Edits to a minibinder against a YbjN domain-containing protein

The target is a YbjN domain-containing protein from Mycobacteriales.

Target sequence: MSETTTAEELQARAGACLERYDVPVQVEDGGLGFQYDGALCSLRGVNLAPGLDVLTLTCVLAWDRPLKPQLHKRVAERNAGLQFGSITVIGHDKQADVILRYTFPAAGLDDEALATMLLLVLSGAGRARQGLLP

Starting binder sequence: NEEEREAEIAALLRRLARQFFRAVRELWRRHRGGDLSEELRKLYEQARRVFRNLFEKYFGDAGLFYALFD

Co-folded model of the target and the binder:
Amino acid sequence: MSETTTAEELQARAGACLERYDVPVQVEDGGLGFQYDGALCSLRGVNLAPGLDVLTLTCVLAWDRPLKPQLHKRVAERNAGLQFGSITVIGHDKQADVILRYTFPAAGLDDEALATMLLLVLSGAGRARQGLLP
Amino acid sequence: NEEEREAEIAALLRRLARQFFRAVRELWRRHRGGDLSEELRKLYEQARRVFRNLFEKYFGDAGLFYALFD
Repeated sequence: MSETTTAEELQARAGACLERYDVPVQVEDGGLGFQYDGALCSLRGVNLAPGLDVLTLTCVLAWDRPLKPQLHKRVAERNAGLQFGSITVIGHDKQADVILRYTFPAAGLDDEALATMLLLVLSGAGRARQGLLP
Repeated sequence: NEEEREAEIAALLRRLARQFFRAVRELWRRHRGGDLSEELRKLYEQARRVFRNLFEKYFGDAGLFYALFD
């Protein structure tokens, strides 16, 4: 029995990377919370199977939008230009949130490569959010 | 059951690798010769090792990885 799992170590490394780039993180139940370019984001280390430790990034690109066909069209346009992850419309009642998710088995990356991956994905999320602003 | 779970993990690995290498290839094309190119190269090399090792673990050898992503 280890004191800290690989997934927990990966998550902590990712948090340290974000802090080094002036993105303060808040430790929350089940992950790390932070903002990037105005988007509310979370990052979790997860062990999916033996030796498969992943980081899962979730970014809220929009919230409480009217659930109308135009929203789906704009999301499809942002998805077409997205390099990392995918954007999903999550409906609740007559409104929707727009969520970007990306998952990567990052445990074998050193800290510089991990930081590169995180910043590339977050930069893409920021661009996608900008394209969805009212 | 465990066989179905392993098949799901294998399918996930293929999807994650495909998404990643497509994205890095596109970014490399856009940033050729810029200050990001060395960082992308390091990320790419490490990611290839990561996925190759995972394919070897879950598919029994790395041949499928090389066939799909080499």

All structures and binding effects below are computed predictions, and experiments might show otherwise.

1. The mutant L16V/A23L/Q46L alters both binder helices. L16 rests on target T103, A23 lies against target Q83 and F84, and Q46 hydrogen-bonds to target D110, including its backbone. The prediction counts this mutant as a loss for binding. No reliable pose emerges. Leucine cannot make the hydrogen bonds of Q46, though any of the three edits could be responsible.

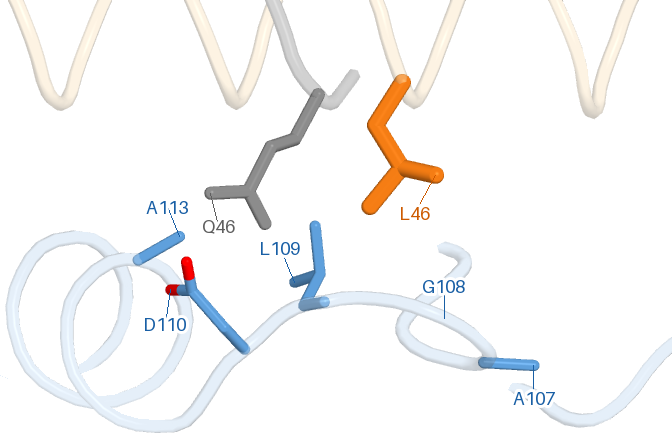
Q46L near target G108, L109 and D110, with the old side chain gray, the new one orange and target residues blue. Each close-up shows one of several predicted models, with close polar atoms joined by dashes; the text counts only contacts that most of the models share.

2. L16I/V24N/E39R replaces the leucine on target T103 and two residues that only graze the target, V24 at F84 and E39 at T116. Predicted affinity after these edits is reduced. The binder's placement becomes uncertain. Branching near the backbone at 16 and asparagine at 24 may both weaken the first helix.

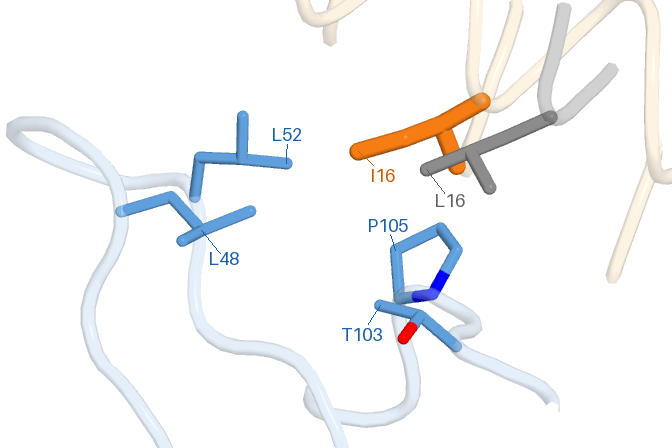
L16I with target L48, L52, T103 and P105.

3. In L16F/L27I/V50R, L16 gives way to a ring. L27 contacts target Q83, F84 and L120, and V50 sits on target P105 and G108. The modelled effect is a looser hold. The complex is not confidently defined. Arginine may suit the nonpolar site at P105 poorly, but its effect cannot be separated from the others.

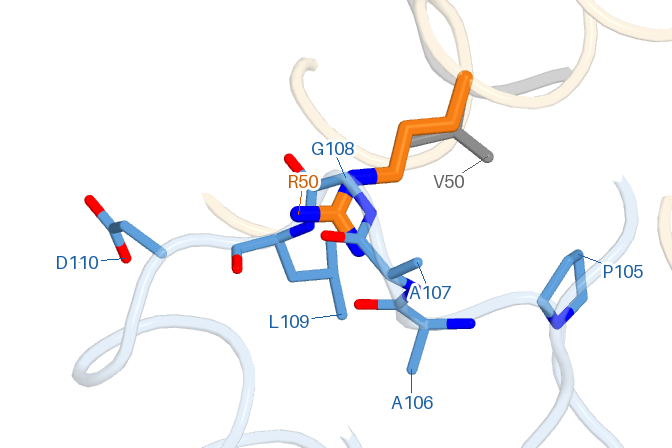
V50R, overlaid on the earlier pose, near target P105 and G108.

4. F20M/R30V/Y58N removes a ring on target F104, a positive charge near target R127, and a tyrosine that covers target A49 and hydrogen-bonds to the P50 backbone. Where these edits are made, predicted affinity slips. No dependable binding geometry is found. Losing two aromatic side chains may outweigh any relief of charge repulsion.

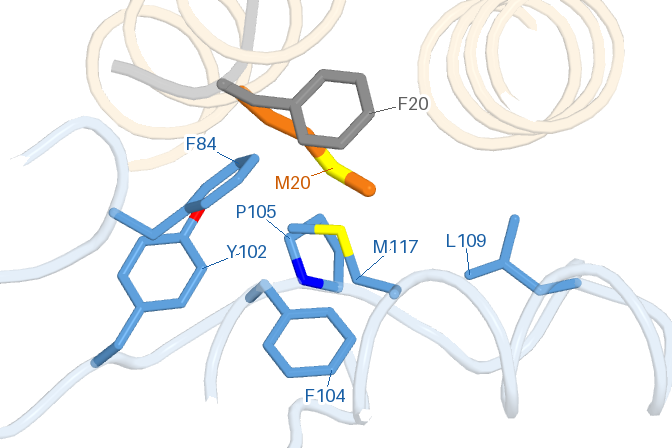
F20M among target F84, F104, L109 and M117.

5. D70V changes the binder's last residue, which makes no steady target contact. If it is applied, binding is expected to go down. The pose becomes doubtful, which the contacts do not explain. Such sensitivity suggests a marginal starting interface, so losses from this design warrant cautious reading.

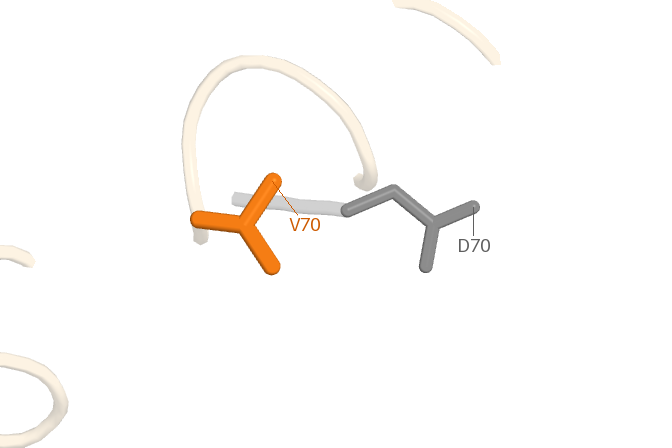
D70V, overlaid on the earlier pose, with no target residue close enough to draw.

6. R5K/Q46V/L54K alters R5, hydrogen-bonded to the target L48 backbone, Q46, bonded to target D110, and L54, lying on target L52 and P105. The prediction rates the set as a setback for binding. It yields no trustworthy pose. Valine forfeits the side-chain bonds to D110, and lysine brings charge to a hydrophobic patch; either could contribute.

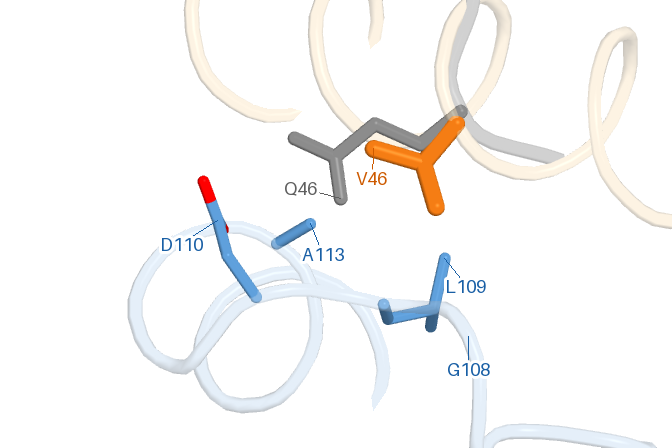
Q46V, overlaid on the earlier pose, near target G108, L109 and D110.

7. I9F edits a first-helix residue that leans on A49, in a target strand. Computed affinity after the edit is lower. The binder has no well-defined position, perhaps because the ring fits this spot less well than compact isoleucine.

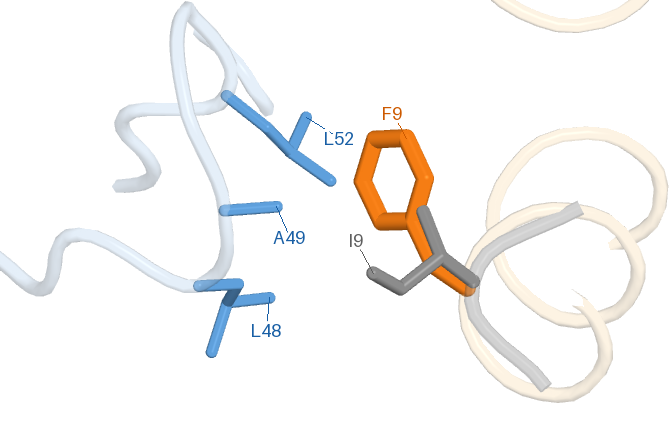
I9F, overlaid on the earlier pose, beside target L48, A49 and L52.

8. I9M puts a flexible, unbranched side chain at the same contact with target A49. The predicted hold is looser. The pose is again unresolved. Both replacements are hydrophobic, so isoleucine's shape may matter here.

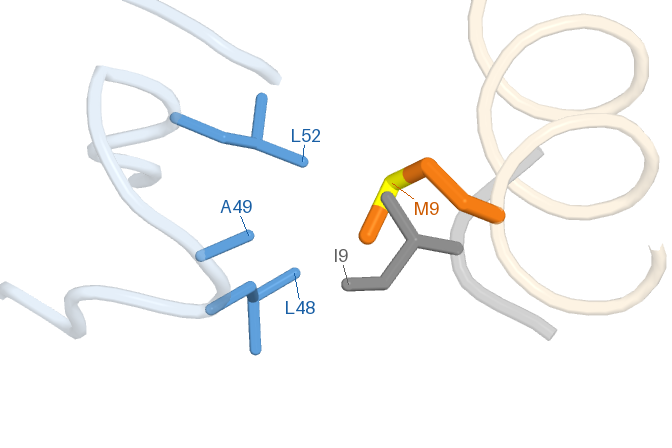
I9M beside target L48, A49 and L52.

9. E26D/L54Q/Y58F shortens the side chain on target Q83, makes the one on target L52 and P105 polar, and removes the hydroxyl from the tyrosine bonded to target P50. With these edits, modelled affinity falls. No convincing complex forms. Lost hydrophobic packing and a lost hydrogen bond are both plausible causes. The starting design remains the current lead.

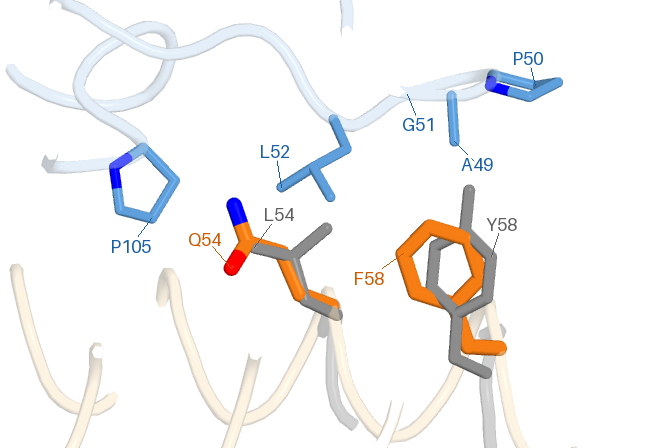
Y58F and L54Q, overlaid on the earlier pose, near target A49, P50, L52 and P105.

10. A23G/K42R/N53G alters A23, against target Q83 and F84, K42, salt-bridged to target E112, and N53, which has no steady target contact. If these edits are applied, binding is predicted to rise sharply, and the mutant becomes the current lead. G23 only brushes Q83 and F84, R42 hardly reaches E112, and G53 stays clear of the target. No new contact accounts for the gain. Glycine at 23 may let the helix settle against the target loop, but no edit is isolated.

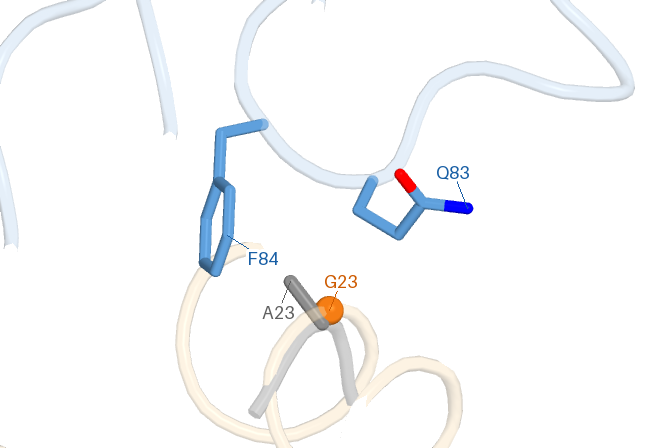
A23G facing target Q83 and F84.

11. G23Q places a long polar side chain where the current lead just skims target Q83 and F84. The prediction marks it as a large loss for binding, so G23 stays. A confident pose is no longer obtained. Together with the earlier mutant containing A23L, this suggests little room beside that loop.

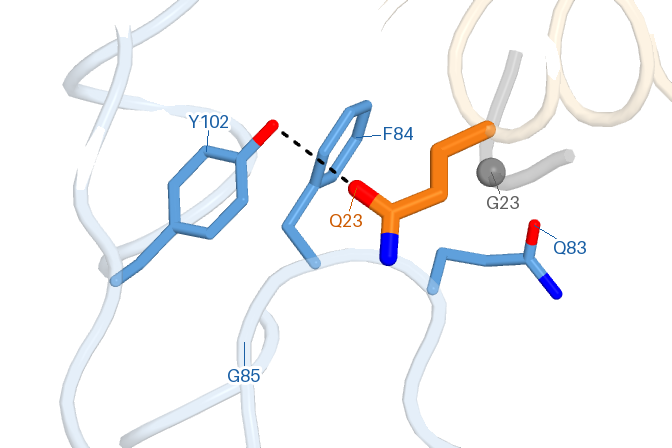
G23Q with target Q83, F84, G85 and Y102.

12. L12I/F59I alters L12, in light contact with target L48, and F59, which has no lasting target contact. Predicted affinity after these edits is improved, and both are carried forward. I12 still only grazes L48, and I59 makes no steady contact. Elsewhere, binder R42 forms a salt bridge with target E112, and binder K57 trades packing on target P50 for a hydrogen bond to its backbone. The benefit is probably indirect, perhaps through a shift in the helices.

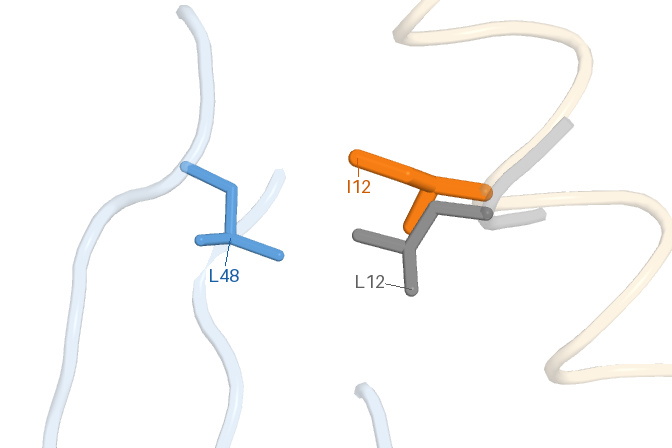
L12I beside target L48.

13. A47M lengthens a second-helix residue that sits on target F104. The modelled hold is tighter, and this mutant becomes the current lead. M47 contacts target F104, P105 and L109, while binder F20 and F51 cease to pack on F104. Flexible methionine probably fills hydrophobic space that alanine leaves open, more than making up for those losses.

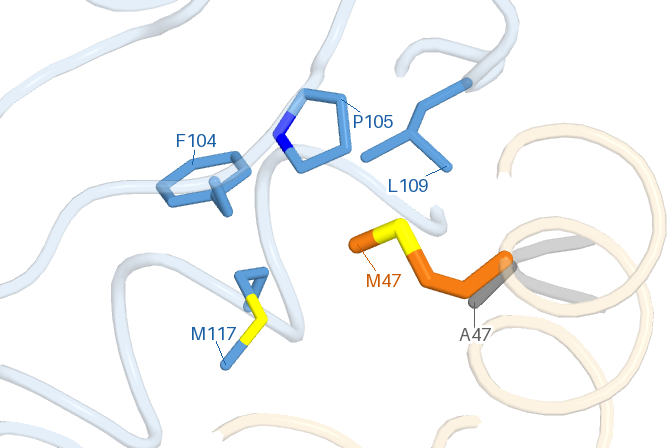
A47M among target F104, P105, L109 and M117.

14. A7R/Y58H alters A7, which lacks a steady target contact, and Y58, which lies on target A49 and bonds to the P50 backbone. Where these edits are made, predicted affinity is roughly preserved, and neither is kept. R7 finds no partner on the target. H58 retains the hydrogen bond and packs against both A49 and P50. Binder K57 also packs on P50, while binder L13 leaves target L52. Histidine, another ring able to donate a hydrogen bond, appears to stand in for tyrosine.

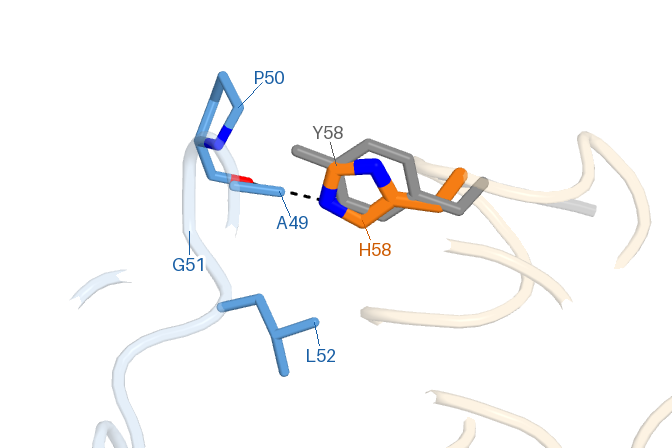
Y58H with target A49, P50, G51 and L52.

15. V24I/Y58H pairs the same tyrosine edit with a slight enlargement of V24, which in the current lead rests on target F84. If both are applied, binding is expected to stay about flat, so the current lead stands. I24 keeps the F84 contact, H58 behaves as before, and K57 again packs on P50. Both edits seem to conserve the chemistry their sites need.

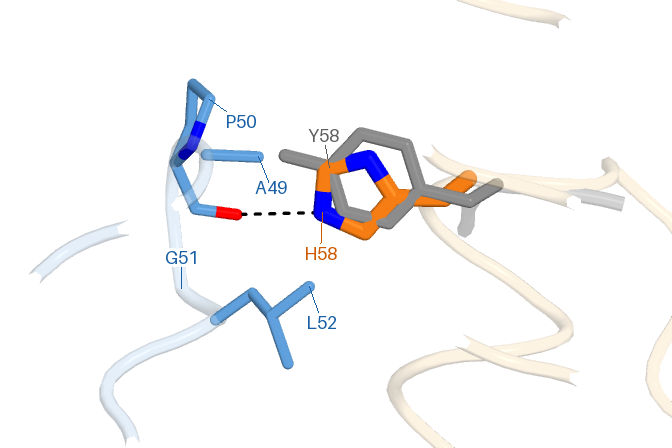
Y58H, from the V24I/Y58H mutant, near target A49, P50 and L52.

16. E39I makes a hydrophobic residue of a glutamate that just reaches T116 on a target helix. The prediction rates it about neutral for binding, and it is not retained. I39 packs against T116, but binder V24 loses target F84 and binder L43 loses target L109. The gain and losses may cancel.

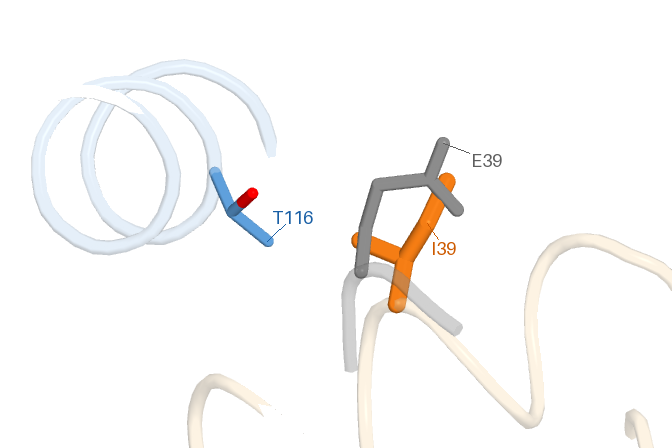
E39I beside target T116.

The best design overall is the mutant from paragraph 13, carrying L12I/A23G/K42R/A47M/N53G/F59I. It has a confidently modelled interface and is predicted to bind far better than the starting design.

Final binder sequence: NEEEREAEIAAILRRLARQFFRGVRELWRRHRGGDLSEELRRLYEQMRRVFRGLFEKYIGDAGLFYALFD

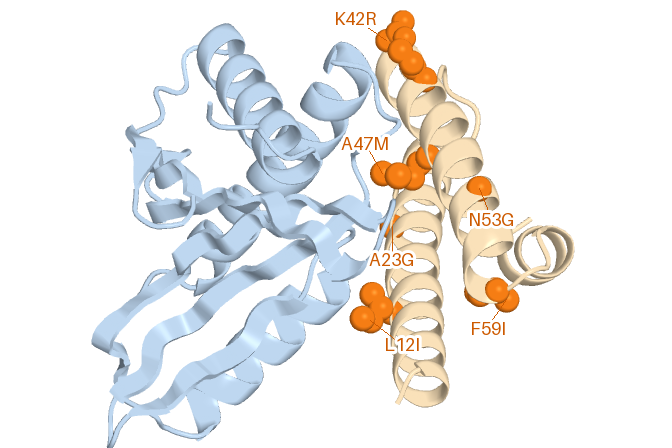
The final complex, with the target pale blue, the binder pale orange and side chains that differ from the start as orange spheres.

The predictions favor a largely hydrophobic binder face with polar anchors. Methionine at binder position 47 suits target F104, P105 and L109, and is the only gain traced to a single edit. Around it, L43 covers target L109, A113, T116 and M117, while V50, F51 and L54 surround target P105. On the first helix, I9, L13 and L16 meet target A49, L52 and T103, and F20, V24 and L27 gather on target F84.

The favored polar anchors are binder Q46, hydrogen-bonded to target D110, R42, salt-bridged to target E112, and tyrosine or histidine at 58, bonded to the target P50 backbone. Position 23 appears to need a very small residue.

The clearest edits to avoid are glutamine at 23 and phenylalanine or methionine at 9. Replacing L16, making 46 nonpolar, or putting polar or charged residues at 50 or 54 is also disfavored, though only on evidence from combined edits to a seemingly fragile starting design. Added packing on target T116 brings no predicted advantage when neighboring contacts are given up for it.